# An antibody against a bacterial monooxygenase

The binder covers a patch of helix, strand and loop on a bacterial monooxygenase, where hydrophobic side chains lie beside charged ones. Structures and binding effects here are model predictions, and experiments might show otherwise.

Target: MSLHVVAELRAASGQEDRLRTTLEALIEPSLAEEGAISYQPFVDPNDPRHWVMVEEWTDNDALEAHFRTPHFQHAAKVLEDVLAEPLVVRRLTPA

Starting antibody Fv: VH: EVQLVESGGGLVQPGGSLRLSCAASGFIVSDYSIHWVRQAPGKGLEWVAYIHRVLSLTSYADSVKGRFTISADTSKNTAYLQMNSLRAEDTAVYYCARIALGHRGALAYWGQGTLVTVSS VL: DIQMTQSPSSLSASVGDRVTITCRASQSIDDRLAWYQQKPGKAPKLLIYSATKLESGVPSRFSGSRSGTDFTLTISSLQPEDFATYYCQQSDDTPYTFGQGTKVEIK

Backbone model:
């Protein structure tokens, strides 16, 4: 059974472009990972600071491997600089 | 207000075990990287380990790898440091600490420390 | 591992003196450098983050600077409460190593 992930991110004021750039740079490398099924950013049309990543992975081990990749580790350092609130990651299964 | 309170220190013989606790208040422990830093009597600070529970990330200093295990329990809002195969050189005050967002990994919040003494 | 070489290991100074403490990283760490103050029996206190930025509530007599991999903490006019041990720490790559510390003592 695949793993669905919703990640919520909120940029600090003035950091919206850095957040956008960081999340967009993750798309192609993440989709090249073994076990990546889908990896797509969404932005709230009424709040450019609020982003949601909607992802699908073959299993939780694939997601954990994703967190250890160089491209994610680089992004995680930038996220600590630009987020107003902690990153939220929700692991979900289809109802 | 952000607070960290360590507990679980004490006197233990070489080869023994202890579990340290880092009770968090004012934030959810699993949302941030939580670090352990130790200081031997009269010595400097030594980074020991960190955990980011949500991201399932851990890392350890070479001096403790294989002997210490860091964990966190979100339901109790507490991080733990399980210390096994303790040696005299593990004698130290152990602090837990948390980053602040936007500080590029700097440790902005510290507990008061708990003393671990490893002695015959 | 990234080595942080801090100097001097100790210094003696009088109230009102300008004090400088240096820290050198063994490789590039960008600006991922913090300075901490520690008094006996107390936890470290963050003074400077991102090499140059003053933590909230820290007196403005403290400042940090960077030149490449060389980092400096400056106390512009030493006060009685500043007699303590100071540590740098890099946060670029694990293990997140500290410098050896600098003890600032009363002359």
């Amino acid at each position: 059974m695949s793993l669905h992930v919703v990640a919520e991110l909120r940029a600090a004021s003035g950091q919206e472009d850095r957040l956008r750039t960081t999340l967009e740079a993750l798309i192609e490398p993440s989709l090249a990972e073994e076990g990546a099924i889908s990896y797509q950013p969404f932005v709230d049309p009424n709040d450019p600071r609020h982003w949601v990543m909607v992802e699908e992975w073959t299993d939780n081990d694939a997601l954990e491997a994703h967190f250890r990749t160089p491209h994610f580790q680089h992004a995680a350092k930038v996220l600590e600089d630009v987020l107003a609130e902690p990153l939220v990651v929700r692991r979900l299964t289809p109802a | 207000e952000v607070q960290l309170v360590e507990s679980g220190g004490g006197l233990v013989q070489p080869g023994g075990s202890l579990r340290l606790s880092c009770a968090a208040s004012g934030f959810i422990v699993s949302d941030y990287s939580i670090h352990w830093v130790r200081q031997a009597p009269g010595k400097g600070l030594e980074w020991v380990a960190y955990i980011h529970r949500v991201l399932s990330l851990t890392s350890y200093a070479d001096s403790v790898k294989g002997r210490f295990t860091i964990s966190a329990d979100t339901s109790k809002n507490t991080a733990y440091l399980q210390m096994n195969s303790l040696r005299a050189e593990d004698t130290a005050v152990y602090y837990c600490a948390r980053i602040a967002l936007g500080h590029r990994g700097a440790l902005a919040y510290w507990g008061q420390g708990t003393l671990v003494t490893v002695s015959s | 591992d990234i080595q942080m070489t801090q100097s001097p290991s100790s210094l003696s100074a009088s109230v009102g003196d300008r004090v400088t403490i240096t820290c050198r990283a063994s490789q590039s760490i960008d600006d991922r450098l913090a300075w901490y103050q520690q008094k006996p029996g107390k936890a470290p206190k963050l003074l400077i983050y991102s090499a140059t930025k003053l933590e909230s509530g820290v007196p403005s007599r403290f400042s940090g600077s960077r030149s490449g991999t060389d980092f400096t903490l400056t106390i512009s006019s030493l006060q009685p409460e500043d007699f303590a041990t100071y540590y740098c720490q890099q946060s670029d790559d694990t293990p997140y190593t500290f410098g050896q510390g600098t003890k600032v003592e009363i002359k």

Binder residues are marked heavy or light, and all others belong to the target. Numbering is sequential along each chain.

## The P86 loop and the aromatic patch

Problem: For binding to the target, is the heavy L101F variant an upgrade or a downgrade?

Solution: Neither; a sideways move is predicted. Leucine in CDR-H3 rests against E85 and P86. Phenylalanine also reaches E80, but light R32 loses its packing against K77, so gain and loss may cancel. The starting design stays.

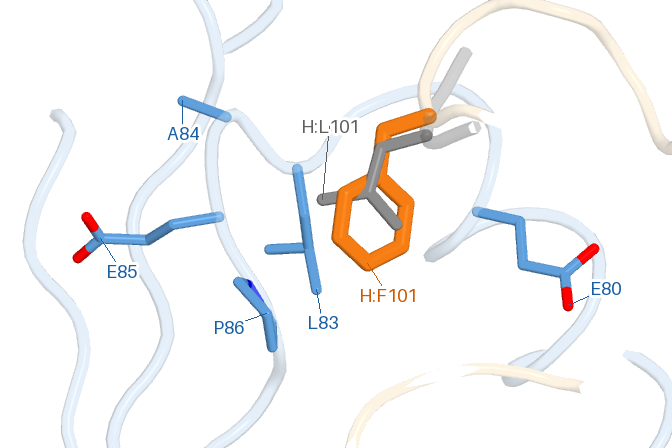
Heavy L101F, with the old side chain gray, the new one orange, and target residues including E80, E85 and P86 blue. In every panel, a dashed line is a polar contact in that particular model; the discussion ignores those that don't recur across predictions.

Problem: Is heavy Y32F an upgrade over the best design so far?

Solution: No, it is modelled as a sideways move and is not kept. Either ring at this CDR-H1 position lies against P86, suggesting that the hydroxyl adds little.

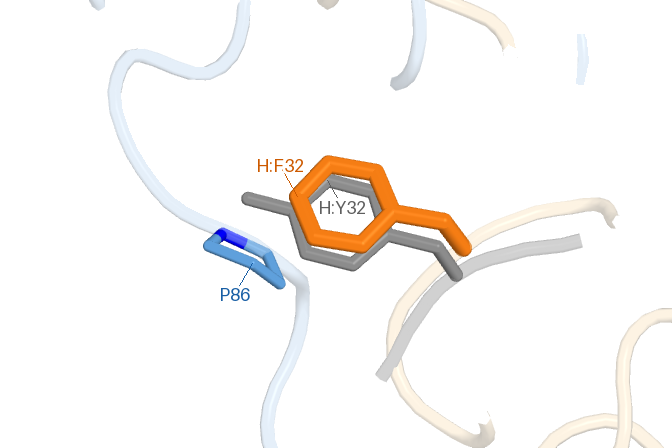
Heavy Y32F beside target P86.

Problem: Is the interaction likely to be reinforced by heavy L55I?

Solution: Yes, reinforcement is predicted, and this becomes the best design so far. Both side chains in CDR-H2 meet F67 and F72, natural partners for a hydrophobic residue. Isoleucine's branching may fit better here, but the unchanged contacts do not explain the gain.

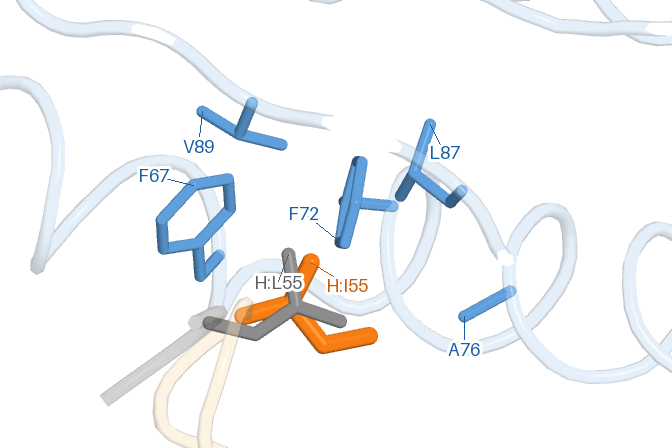
Heavy L55I with target F67, F72 and their neighbours.

## The charged residues from E64 to D81

Problem: Does heavy L101V + heavy G102T + heavy R104Y + light D92Q improve, impair or maintain binding?

Solution: It is expected to impair binding severely and is dropped. The old residues provide packing along E80, E85 and P86, a backbone hydrogen bond with E80, and salt bridges to D81 and K77. Removing both bridging charges may matter, but the variant cannot be placed reliably on the target, and no single substitution can be blamed.

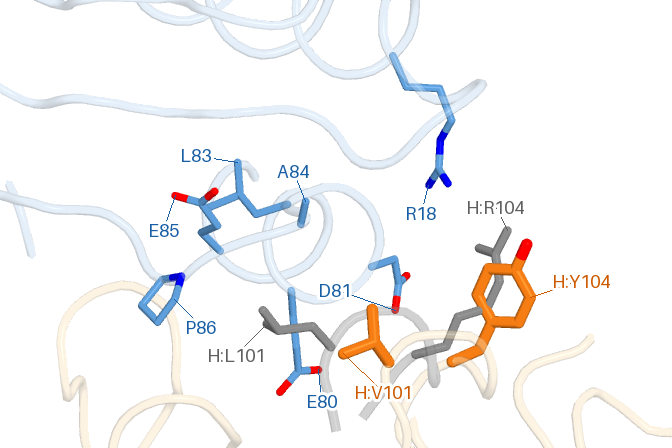
Heavy L101V + heavy R104Y with target R18, E80, D81 and P86.

Problem: Is the heavy S56Y variant an upgrade or a downgrade for binding?

Solution: A predicted downgrade, so serine stays. Its small hydroxyl in CDR-H2 hydrogen-bonds to E64, whereas tyrosine leans against E64 and R91. The bulky ring seems a poor exchange for that polar contact.

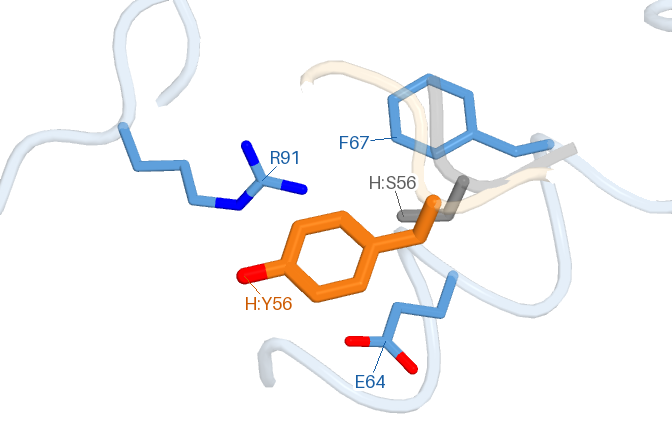
Heavy S56Y near target E64, F67 and R91.

Problem: Is heavy S33G an upgrade over the best design so far?

Solution: No, it is a computed downgrade and is set aside. This CDR-H1 serine hydrogen-bonds to E80, while glycine makes no lasting contact. Losing the hydroxyl probably accounts for the cost, perhaps along with a looser loop.

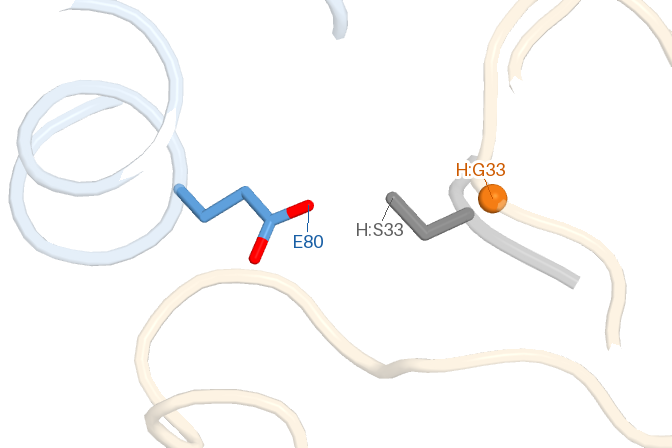
Heavy S33G beside target E80.

Problem: Is heavy Y32R + heavy S56H + heavy R104K + heavy G105Q likely to reinforce the interaction?

Solution: No, it is predicted to undermine it greatly and is discarded. Beforehand, heavy Y32 touches P86, heavy S56 bonds to E64, heavy R104 pairs with D81, and heavy G105 has no regular partner. The variant has no dependable bound arrangement, so its contacts cannot identify the cause.

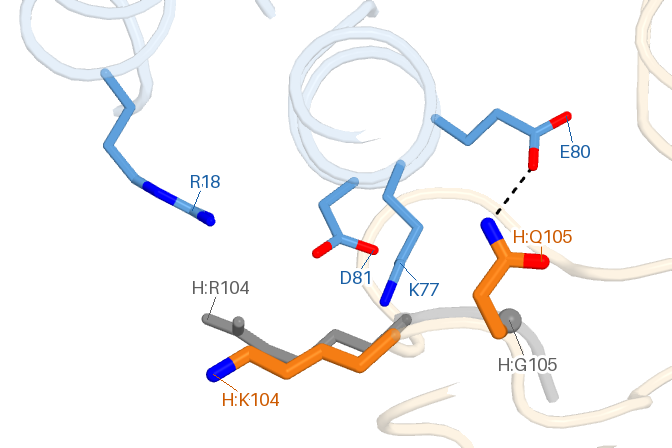
Heavy R104K + heavy G105Q with target R18, K77, E80 and D81.

Problem: Should light D92A improve, impair or maintain binding?

Solution: It is expected to impair binding sharply, so aspartate stays. This CDR-L3 residue holds K77 through both a backbone hydrogen bond and a salt bridge. Alanine keeps only the backbone bond, which points to the negative charge as the valuable feature.

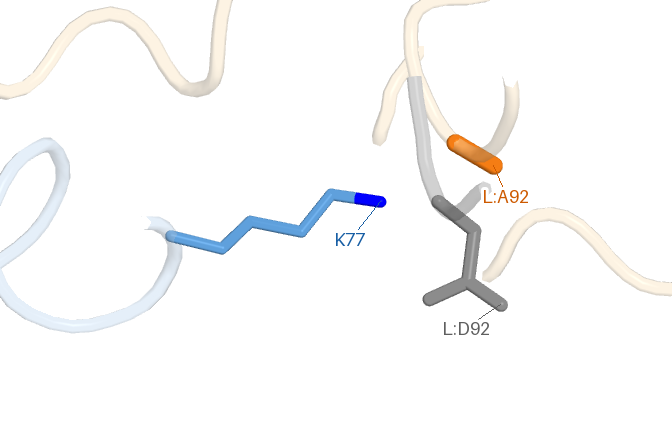
Light D92A beside target K77.

Problem: For binding, is heavy R104K alone an upgrade or a downgrade?

Solution: A predicted upgrade, carried forward with heavy L55I. Arginine in CDR-H3 forms a salt bridge with D81 but sits near the positive R18. Lysine still touches D81, with neither the bridge nor the close approach to R18. Relief from repulsion may outweigh the lost pairing.

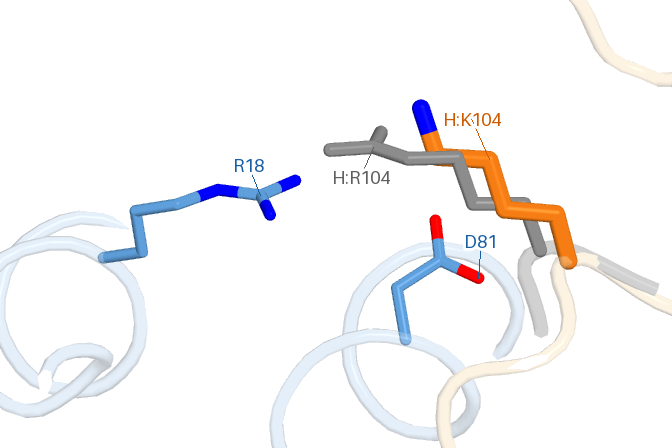
Heavy R104K with target R18 and D81.

## CDR-H2 and its neighbours

Problem: With heavy K104 in place, is heavy S56Y an upgrade?

Solution: No, it is again modelled as a downgrade and left out. Tyrosine now touches F67 as well as E64 and R91, but still gives up serine's hydrogen bond to E64. The wider packing apparently does not compensate.

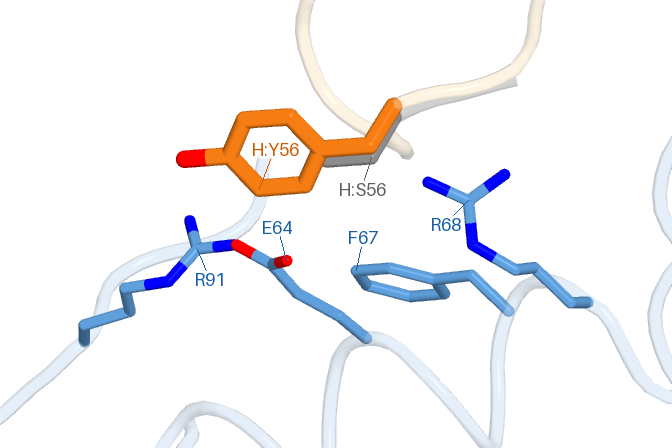
Heavy S56Y among target E64, F67, R68 and R91.

Problem: Is the interaction likely to be reinforced by heavy I55R?

Solution: No, it is predicted to stay much as it is, and isoleucine remains. Arginine keeps F67 and F72 and reaches L87 and V89, but brings its charge near R91. The binder shifts, and heavy H52 gains packing against A76 and E80 and a hydrogen bond to E80. Meanwhile, heavy Y32 leaves P86, heavy V54 leaves V89, and heavy S56 loses its bond to E64. These changes plausibly balance.

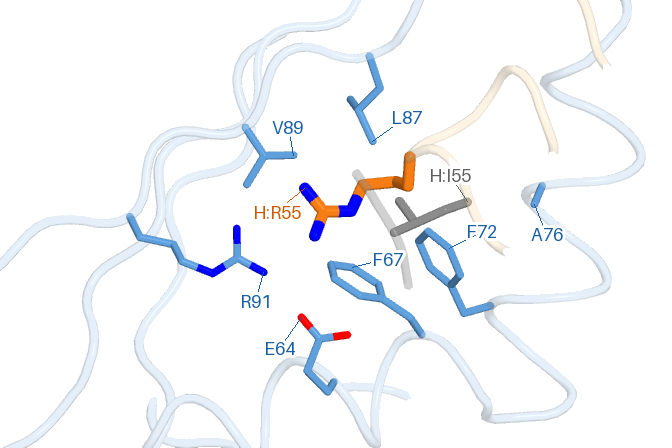
Heavy I55R with target F67, F72, L87, V89 and R91.

Problem: Does heavy D31V + heavy S56D + heavy G102L + light S91A improve, impair or maintain binding?

Solution: A large impairment is predicted, and none is kept. Heavy V31 preserves the contact with P86. Heavy L102 retains the backbone bond with E80 and adds packing against A12, D81 and V82, while the backbone of heavy K104 gains a bond to D81. Light A91 grazes K77, where serine had no steady partner. Heavy D56, however, replaces a hydrogen bond with a negative charge beside E64. That repulsion is a plausible cause, though it is not isolated.

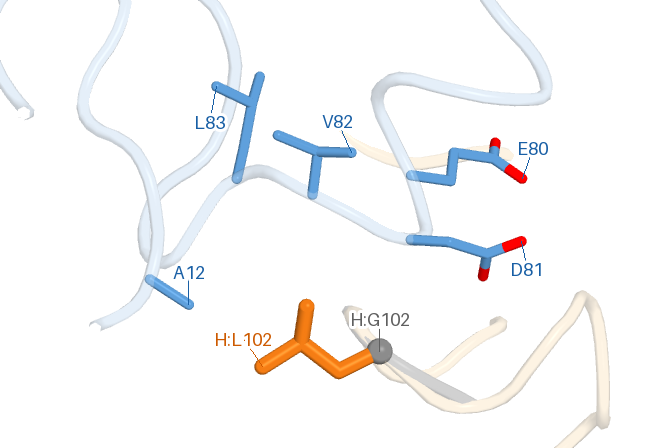
Heavy G102L with target A12, E80, D81 and V82.

Problem: Is the heavy I55L + heavy S56K + heavy L57G + heavy G102D variant an upgrade or a downgrade?

Solution: A predicted upgrade, and the new best design so far. The restored heavy L55 meets L87 as well as F67 and F72. Heavy K56 and heavy G57 make no lasting contacts, giving up the E64 bond and packing against Q73, respectively. Heavy D102 trades glycine's backbone bond with E80 for backbone bonds with D81, a hydrogen bond to Q15 and a salt bridge with R18, despite lying near D81's negative charge.

The binder also shifts. Heavy H52 bonds to and packs against E80, and heavy R53 bonds to its backbone, while heavy Y32, heavy V54 and heavy L101 lose their packing against P86, V89 and E80, respectively. The new polar network may drive the gain, but the credit belongs to the whole set.

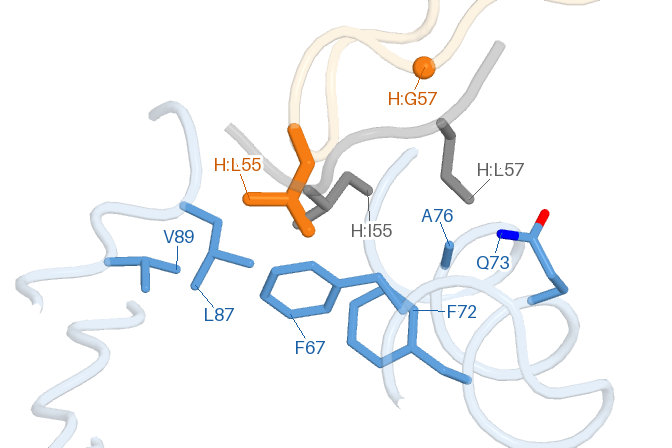
Heavy I55L + heavy L57G with target F67, F72, Q73 and L87.

## CDR-H3 and the surface around E80

Problem: In this new setting, is heavy L101F an upgrade?

Solution: No, it is a large computed downgrade, and leucine stays. Leucine now only brushes E80, D81 and L83. Phenylalanine adds a faint contact with A84, while heavy D102 loses its hydrogen bond to Q15. A ring tolerated in the starting design may disturb the loop's new arrangement.

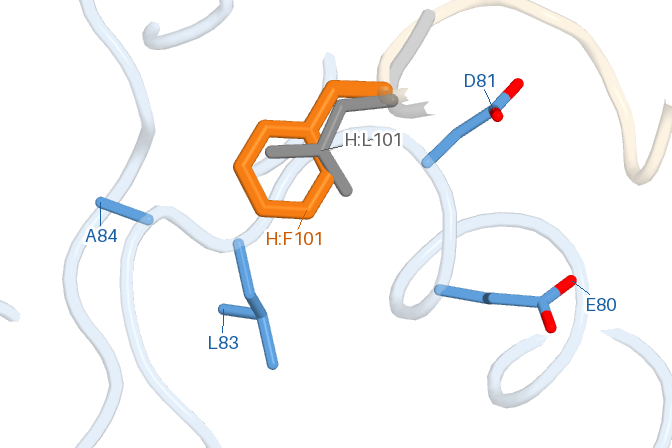
Heavy L101F with target E80, D81, L83 and A84.

Problem: Is heavy L55P + heavy I99P + heavy G105K + light Y96P likely to reinforce the interaction?

Solution: No, it is predicted to undermine it severely and is rejected. Heavy P55 keeps F67 and F72 but loses L87, heavy P99 lets go of E80, and light P96 loses a glancing contact with K77. Heavy K105 rests against E80, which glycine only skimmed. Heavy R53 gains a salt bridge and a backbone bond to E80, but heavy H52 loses its hold there, and heavy D31 leaves P86 and nears the like-charged E85. The prolines may distort the loops, though their effects cannot be separated.

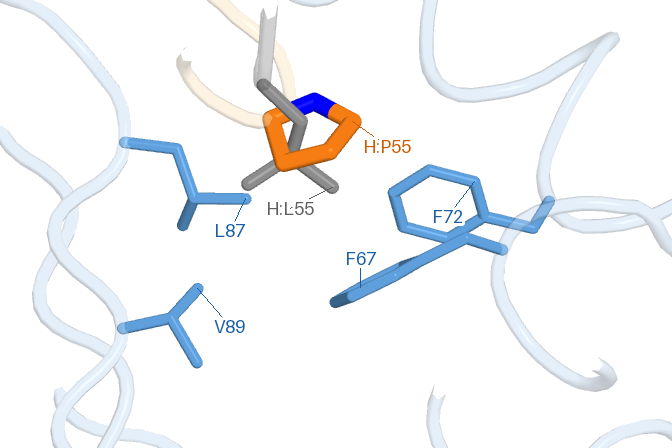
Heavy L55P with target F67, F72, L87 and V89.

## The whole interface

The overall best design carries heavy S56K + heavy L57G + heavy G102D + heavy R104K and is predicted to bind far better than the start, with a confidently modelled interface.

Final design: VH: EVQLVESGGGLVQPGGSLRLSCAASGFIVSDYSIHWVRQAPGKGLEWVAYIHRVLKGTSYADSVKGRFTISADTSKNTAYLQMNSLRAEDTAVYYCARIALDHKGALAYWGQGTLVTVSS VL: DIQMTQSPSSLSASVGDRVTITCRASQSIDDRLAWYQQKPGKAPKLLIYSATKLESGVPSRFSGSRSGTDFTLTISSLQPEDFATYYCQQSDDTPYTFGQGTKVEIK

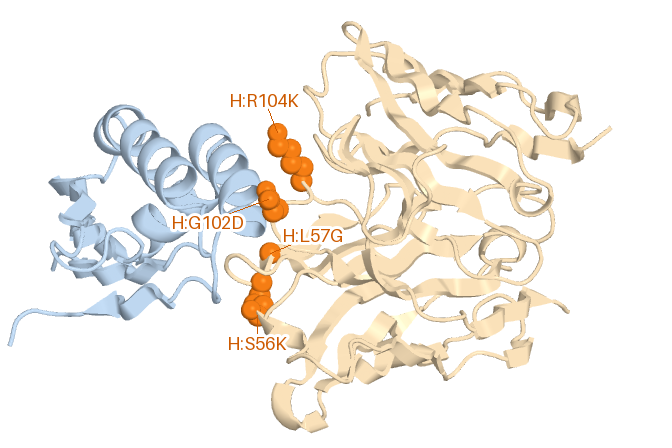
The final complex, with the target pale blue, the binder pale orange, and side chains that differ from the start as orange spheres.

The predictions favor a binder that matches this target's charges locally. Single substitutions give the clearest support: aspartate at light 92 for K77, serine's hydroxyl at heavy 33 for E80, and lysine over arginine at heavy 104 beside D81. Aspartate at heavy 102, reaching Q15 and R18, is favored as part of a set that also draws heavy H52 and heavy R53 onto E80. At heavy 55, leucine or isoleucine suits F67 and F72, although arginine is tolerated.

The predictions disfavor removing the charge at light 92 or the hydroxyl at heavy 33, placing tyrosine at heavy 56, and putting phenylalanine at heavy 101 once the network around heavy D102 has formed. With less certainty, they also argue against an acid facing E64 and several loop prolines introduced together.